# Mutating a nanobody against the anti-sigma F factor antagonist

Target, the anti-sigma F factor antagonist from Bacillota: MEIDLKVIRNTLVVKISGELDLLVAEKLRREIDSKIQSQQVKNLVLNLEKVSFIDSSGLGVIIGRYKRMNAENGRMYIVGASPAVEKILIFSGINKLVPLYRSEQDIINI

Starting nanobody (VHH): QVQLVESGGGLVQAGGSLRLSCAASGFSLSDFDNHWYRQAPGKEREWVAAINPIGDLEHYADSVKGRFTISRDNAKNTVYLQMNSLKPEDTAVYYCNVQRLRDFEDVIHYWGQGTQVTVSS

Predicted starting complex, target first:
């Protein structure tokens, strides 16, 4: 499991590799919140292209970060979900809250 | 009371098989993700396998792919881990974990007490 965070202007891009599960969820939450608190983040992009699995703890982090971004008049996006991960996101209803794109380029060109 | 009880651990020779069970009481597993984790002596706890509530999405750590199979029987309120082709590296305490998203960031989760698996060479 690896987490990579990059801030470019007002966009925080978080790339996760491996399983987004109970063991990782708290670390991910803290690292995202630290960047949001320390920098002027208006866009949060979760890049899931190397994520093999998401459990309820991972879904909770996604929903919680959506609520935080929305409360601060920011935006959140998910990119790169595999078909299996996308199915999980749709079943949970996250796709109704957070737009899903195939790649980061799709967001930038919008 | 809510309980999650693992069973089926033990001592087995390399190449052998074991089937772990995780039986839930006091709640229904039907809405929970189920996970197996393991912790070898001197190492951090690591994820092994997961199955979604419906039972149609299964995921495995690379170290166990093709050898372990997670399954669930909602009628028996039980989740299983079939472990084949066991190696000494599989020696660990195996923990059952179940999770359900309740409200926003509020995740209900329960752990079992663990069951020891020892694989002799």
């Amino acid at each position: 499991m690896e987490i990579d965070l990059k801030v470019i202007r007002n966009t925080l891009v978080v790339k996760i590799s491996g399983e987004l599960d109970l063991l990782v969820a708290e670390k991910l939450r803290r690292e995202i919140d630290s960047k949001i608190q320390s920098q002027q983040v208006k866009n949060l992009v979760l890049n899931l292209e190397k994520v093999s699995f998401i459990d309820s703890s991972g879904l909770g982090v996604i929903i919680g970060r959506y609520k935080r971004m929305n409360a601060e008049n920011g935006r959140m996006y998910i990119v790169g979900a595999s078909p299996a991960v996308e199915k999980i996101l749709i079943f949970s209803g996250i796709n109704k809250l957070v737009p899903l794109y195939r790649s980061e380029q799709d967001i930038i060109n919008i | 009371q809510v309980q999650l009880v693992e069973s089926g651990g033990g001592l087995v020779q390399a190449g052998g098989s074991l089937r772990l069970s995780c039986a839930a009481s006091g709640f229904s597993l039907s809405d929970f993700d189920n996970h197996w984790y393991r912790q070898a002596p001197g190492k951090e706890r690591e994820w092994v396998a997961a199955i979604n509530p419906i039972g149609d999405l299964e995921h495995y750590a690379d170290s166990v792919k093709g050898r372990f199979t997670i399954s669930r029987d909602n009628a028996k309120n039980t989740v299983y881990l079939q472990m084949n082709s066991l190696k000494p590296e599989d020696t660990a305490v195996y923990y059952c974990n179940v999770q359900r998203l309740r409200d926003f960031e509020d995740v209900i989760h329960y752990w079992g007490q663990g069951t020891q698996v020892t694989v002799s060479s």

The site centred on a target loop carrying F53 and D55 and the following helix, which runs from S56 and S57 past I63 to K67. Target E19, D21, L22 and L23 formed an adjoining patch against the nanobody framework. Numbering is sequential along each chain and follows no antibody scheme.

Every structure and every effect on binding here was computed, and none was measured. Each mutant was built on the current lead, meaning the best nanobody so far, and compared with it.

## L101->I and E105->G

This pair of CDR3 mutations left computed binding about level. L101 had only grazed the target helix, whereas isoleucine settled against target S56 and L59. Glycine gave up E105's salt bridge to target R65 and its contact with G64, and binder F104 came away from target I63. Gains and losses may have cancelled. The starting design remained the current lead.

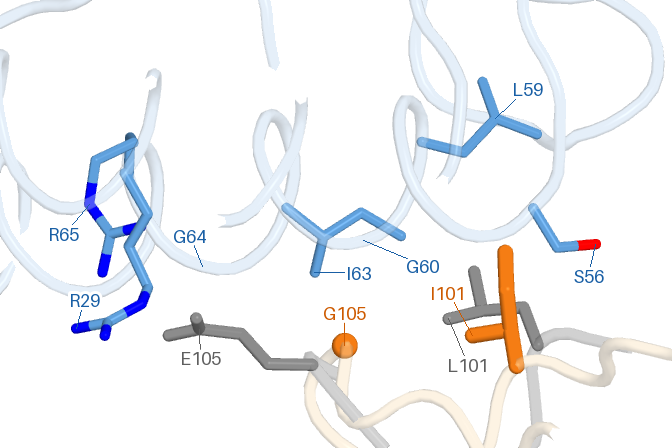
L101->I and E105->G near target S56, L59, I63 and R65, with old side chains in gray, new ones in orange and target residues in blue. Throughout, dashed lines are the polar contacts of just the one model drawn; the text follows the consensus of the predictions, so the two can differ.

## H35->R

Arginine at this CDR1 position was predicted to weaken binding severely. The histidine had rested against target F53 and D55. The mutant could not be placed reliably, but a plausible explanation is that arginine is too long for that space, however attractive the nearby aspartate.

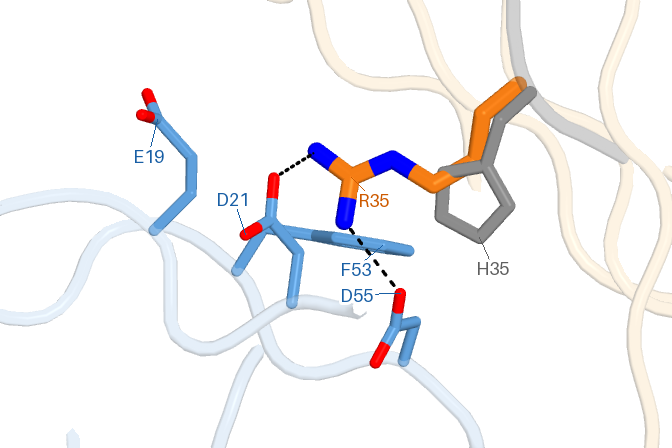
H35->R with target E19, D21, F53 and D55.

## L101->Y

With tyrosine at CDR3 position 101, the design ranked lower. Leucine had lightly brushed target S56, L59, G60 and I63, and no dependable arrangement emerged for its replacement. A rigid ring with a polar tip may fit poorly along this helix face.

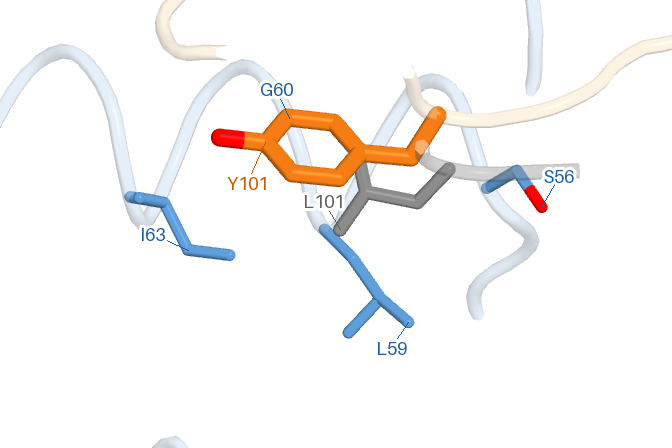
L101->Y beside target S56, L59, G60 and I63.

## P53->A and E105->G

Computed binding went up, and this mutant became the current lead. Binder position 53, in CDR2, made no consistent contact as either proline or alanine. In CDR3, glycine again sacrificed the salt bridge to target R65 and only skimmed G60 and I63.

Elsewhere, binder N52 gained packing against target F53, and binder L101 against target L59 and I63. Binder Q99 lost its packing with target D55, as did binder F104 with target I63. More flexible loops may have settled differently, but neither mutation was tested alone, so the credit belongs to the pair.

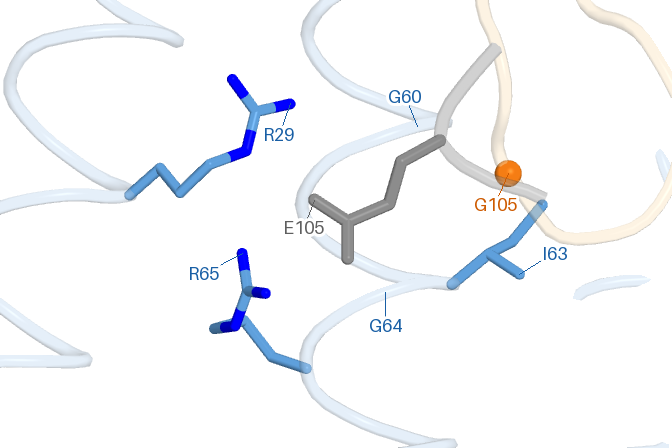
E105->G with target G60, I63, G64 and R65.

## Q99->L

The modelled interface deteriorated sharply with leucine at the base of CDR3. Glutamine had hydrogen-bonded to target D55 and to both the side chain and backbone of S57. The mutant's position on the target was uncertain, which fits with a hydrocarbon side chain leaving those polar groups unsatisfied.

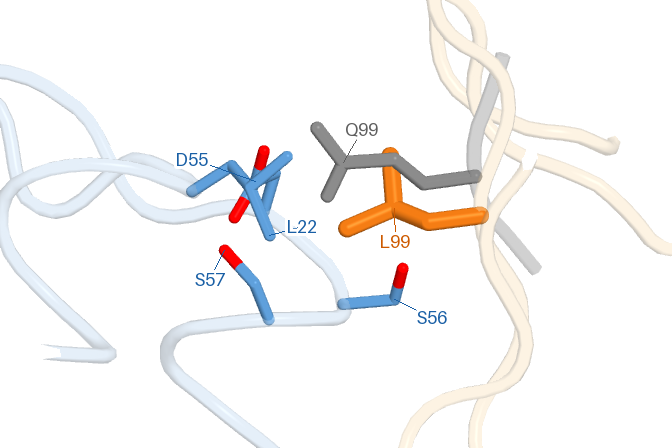
Q99->L among target L22, D55, S56 and S57.

## L101->F and V107->I

Together, these CDR3 mutations ranked far lower. L101 had lain against target L59 and I63, with its backbone hydrogen-bonded to S56, while binder V107 sat on target S56 and S57. No trustworthy complex was obtained. Both replacements add bulk near the helix, so crowding is plausible, though either could be responsible.

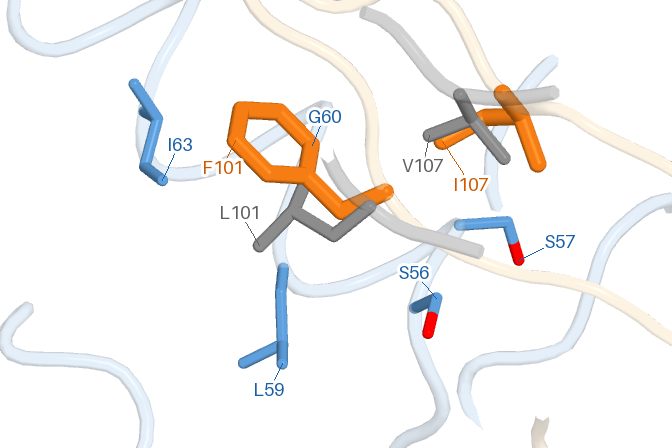
L101->F and V107->I along target S56, S57, L59 and I63.

## F104->Y

Adding a hydroxyl to this CDR3 ring made no appreciable difference to the ranking, and the current lead stayed. Tyrosine reproduced both the backbone hydrogen bond to target K67 and the packing against it. The hydroxyl found no partner on the target.

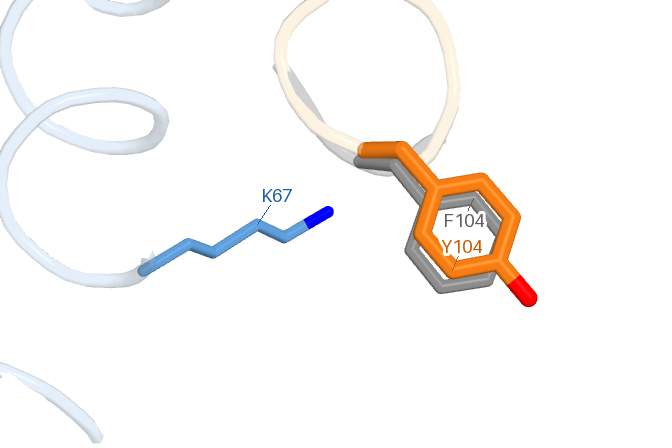
F104->Y next to target K67.

## Q99->M and V107->I

This CDR3 combination was predicted to destabilize the complex greatly, and it yielded no reliable geometry. Methionine cannot reproduce glutamine's hydrogen bonds to target D55 and S57, and isoleucine enlarges the side chain facing target S56 and S57. V107->I again came with another mutation, so its own effect remained unknown.

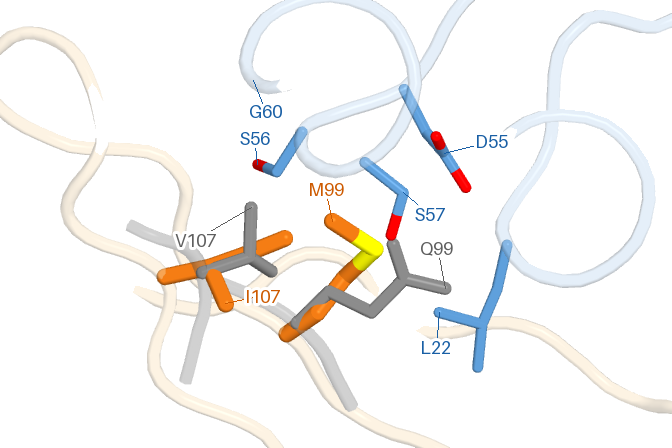
Q99->M and V107->I, laid onto the earlier design's pose, with target L22, D55, S56 and S57.

## R100->T

Computed binding held steady with threonine at CDR3 position 100, and the mutation was not kept. Both residues made only glancing contact with target S56, although binder F104 lost its packing against target K67. Arginine's length and charge apparently contributed little here.

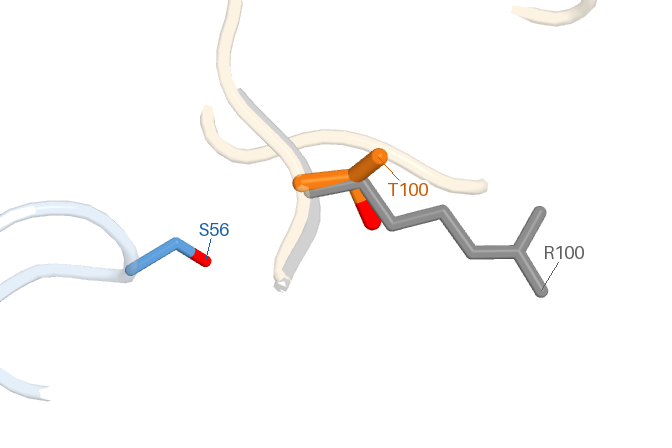
R100->T near target S56.

## V107->Q

Glutamine at CDR3 position 107 sent computed binding steeply down. Valine had fitted against target S56 and S57, and the mutant had no well-defined binding mode. The spot seems to suit a compact nonpolar group, whereas a longer amide needs both room and hydrogen-bond partners.

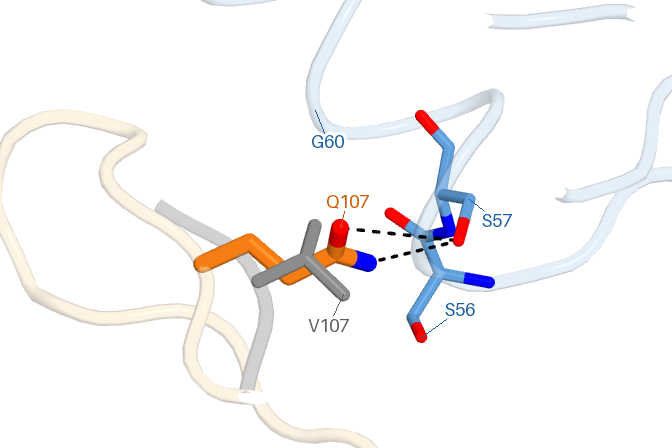
V107->Q with target S56, S57 and G60.

## Q99->N

Shortening this CDR3 side chain by one methylene was predicted to strengthen binding, and N99 joined A53 and G105 in the current lead. Asparagine kept the hydrogen bonds to target D55 and the S57 backbone, though the one to the S57 side chain was absent in this model. In the framework, binder Y37 gained packing against target D21, and binder R45 against target L23. The shorter amide may have let the framework approach more closely while still serving the polar site.

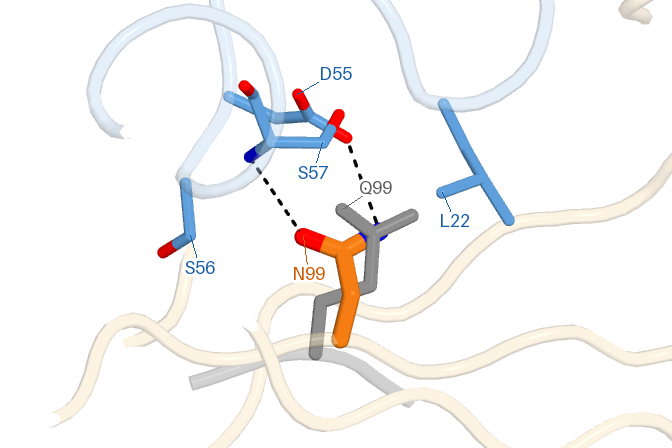
Q99->N among target L22, D55, S56 and S57.

## F104->G

Removing this CDR3 side chain altogether left the ranking essentially unchanged, so F104 stayed. In the current lead, its only steady contact was a backbone hydrogen bond to target K67, which glycine also made.

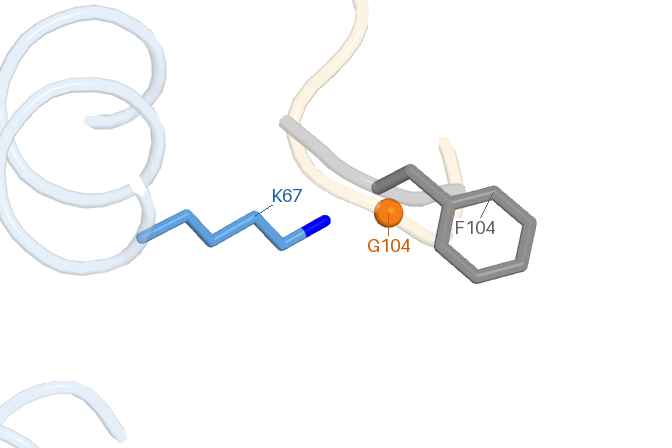
F104->G next to target K67.

## E58->T

This CDR2 mutant ranked far below the current lead. Neither glutamate nor threonine touched the target consistently. Binder H59 gained hydrogen bonds to target E19 and S52 and packing against E19. Meanwhile, binder R45 left target L23, and binder N99 lost its bond to the target S57 backbone. An indirect shift in the nanobody's seating is possible, but the contacts do not explain the size of the drop.

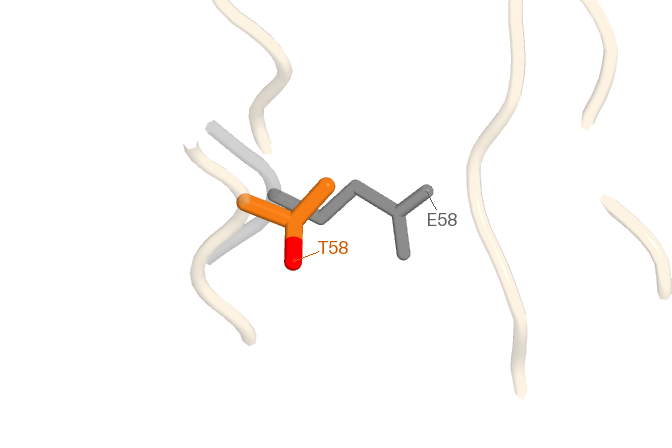
E58->T, with no target residue close enough to be drawn.

## A50->L and H59->V

The modelled interface deteriorated badly with these CDR2 mutations. Both original residues had touched target F53, and the mutant could not be positioned with any certainty. Leucine might crowd that ring, or valine might fail to replace histidine's flat surface. The paired change cannot separate these possibilities.

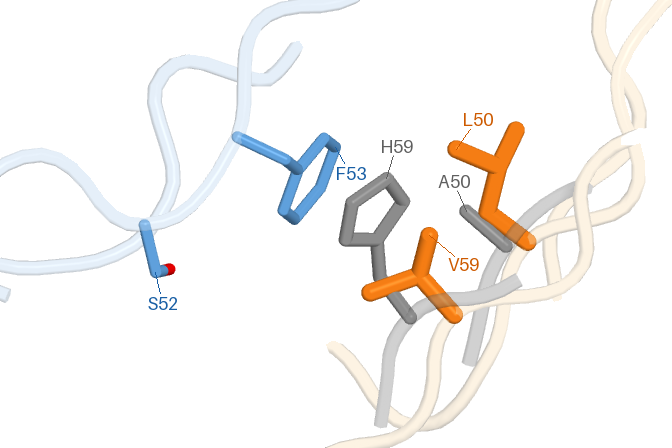
A50->L and H59->V beside target S52 and F53.

## F104->H

Histidine at CDR3 position 104 ranked alongside the current lead and was not adopted. The backbone hydrogen bond to target K67 persisted, as it had with tyrosine and glycine, suggesting that side-chain identity mattered little here.

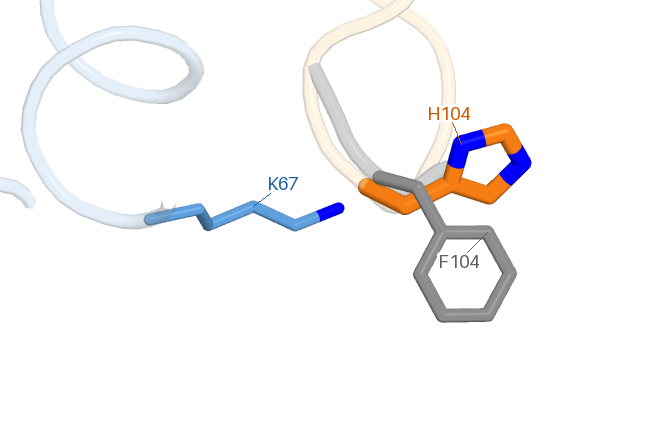
F104->H next to target K67.

## N52->I

The modelled interface improved with isoleucine at CDR2 position 52, and the mutation was carried into the current lead. Asparagine had contacted target F53, while isoleucine reached both F53 and D55. Binder L101 also gained packing against target S56, although binder A50 lost touch with target F53. A branched hydrocarbon probably covers the aromatic ring better than a polar amide does.

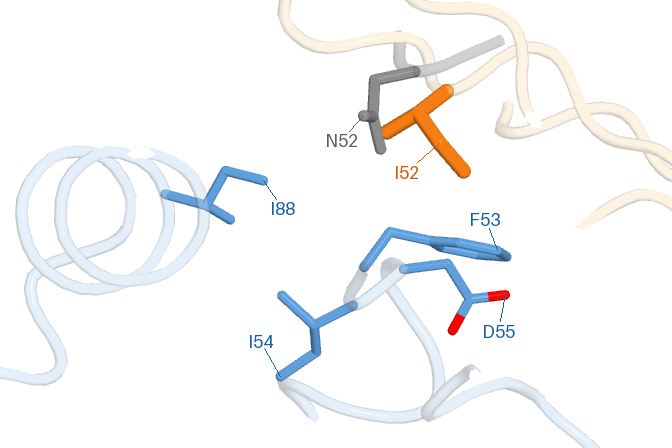
N52->I with target F53, I54, D55 and I88.

## N99->R

Computed binding fell a long way with arginine at CDR3 position 99. In the current lead, asparagine hydrogen-bonded to target D55 and to both the side chain and backbone of S57. Arginine formed a salt bridge with target D55 and lay against D21 and L22, but made no bonds to S57. Charge pairing apparently could not replace the fit of a short amide.

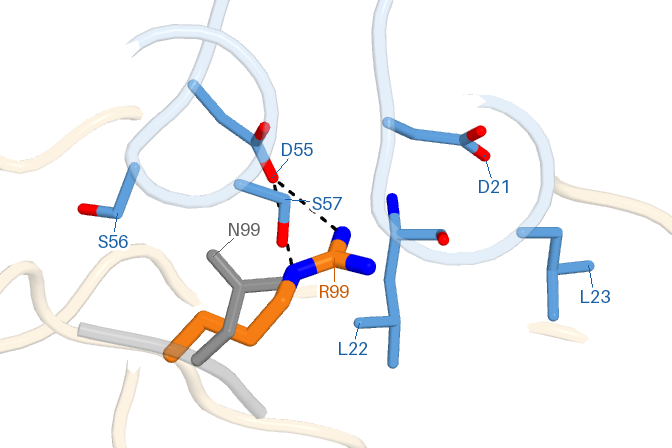
N99->R among target D21, L22, D55 and S57.

## D33->N

Neutralizing this CDR1 aspartate was predicted to weaken binding greatly. D33 had sat close to the like-charged target D55 while hydrogen-bonding to the side chain and backbone of target S56. Asparagine removed the repulsion and kept the side-chain bond, but lost the backbone bond.

Binder N99 also exchanged its bonds to target S57 for one to the S56 backbone and packing against D55. Binder L101 lost packing with target S56, and binder I54 gained it with target I88. Exposed backbone NH groups at the start of a helix favor a carboxylate, which may explain why aspartate was preferred despite its acidic neighbor.

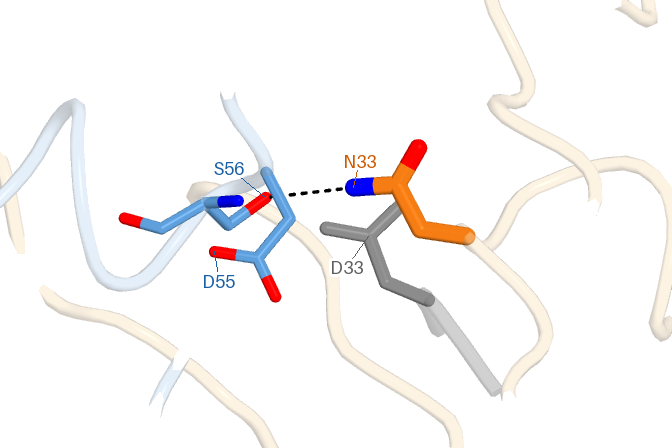
D33->N beside target D55 and S56.

## F104->G and I108->E

These CDR3 mutations had little net effect on computed binding and were not retained. Glycine preserved the backbone bond to target K67, and binder position 108 made no lasting contact before or after. Binder L101 lost its hydrogen bond and packing with target S56, with no evident cost in rank.

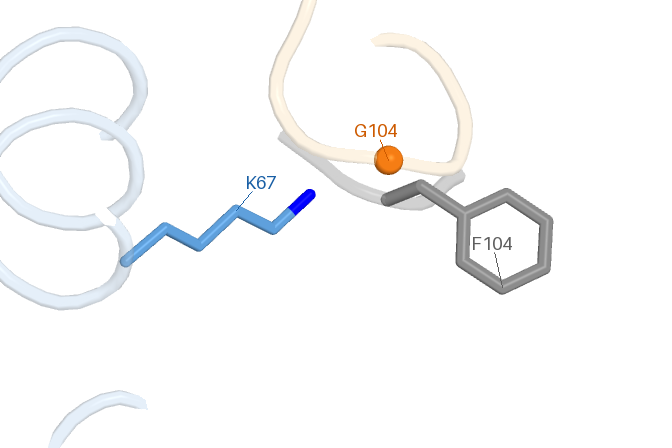
F104->G shown with target K67.

## P53->A, E105->G, Q99->N and N52->I together

The best design carried these four mutations. It ranked far higher than the start, and its interface was predicted with confidence.

Final nanobody: QVQLVESGGGLVQAGGSLRLSCAASGFSLSDFDNHWYRQAPGKEREWVAAIIAIGDLEHYADSVKGRFTISRDNAKNTVYLQMNSLKPEDTAVYYCNVNRLRDFGDVIHYWGQGTQVTVSS

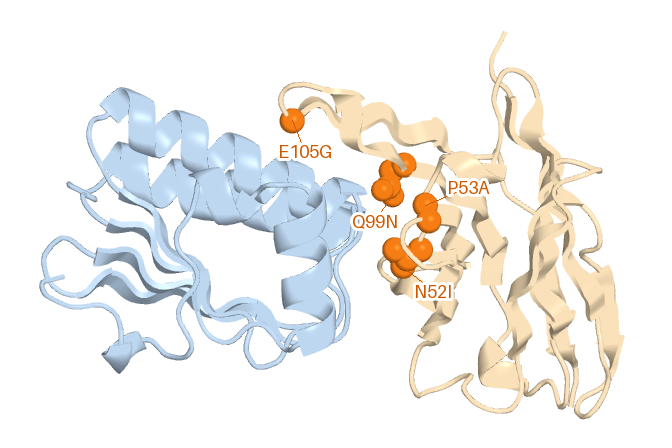
The whole final complex, with the target in pale blue, the binder in pale orange and side chains that differ from the start as orange spheres.

## What the predictions favor against this target

The predictions favor precise hydrogen bonding around target D55, S56 and S57, supplied by aspartate at binder position 33 and an amide, preferably asparagine, at 99. Around target F53, they favor a branched hydrophobic residue at binder position 52, alongside H35, W47 and H59. Along the target helix, modest aliphatic side chains suit binder positions 101 and 107. Binder Y37, R45, H109 and W111 covered the target patch from D21 to L23, and binder I54 met target F91, but none of these was varied.

Binder positions 100 and 104 appear tolerant, as does 108 on the evidence of one paired mutant. The salt bridge from E105 was dispensable in the combinations tried, with G105 favored when paired with A53.

The predictions argue against arginine at binder position 35 or 99, leucine at 99, tyrosine at 101, glutamine at 107 and asparagine at 33. They also disfavor A50->L with H59->V, and V107->I with either L101->F or Q99->M. They favor keeping binder E58 as well, even though it made no steady contact with the target.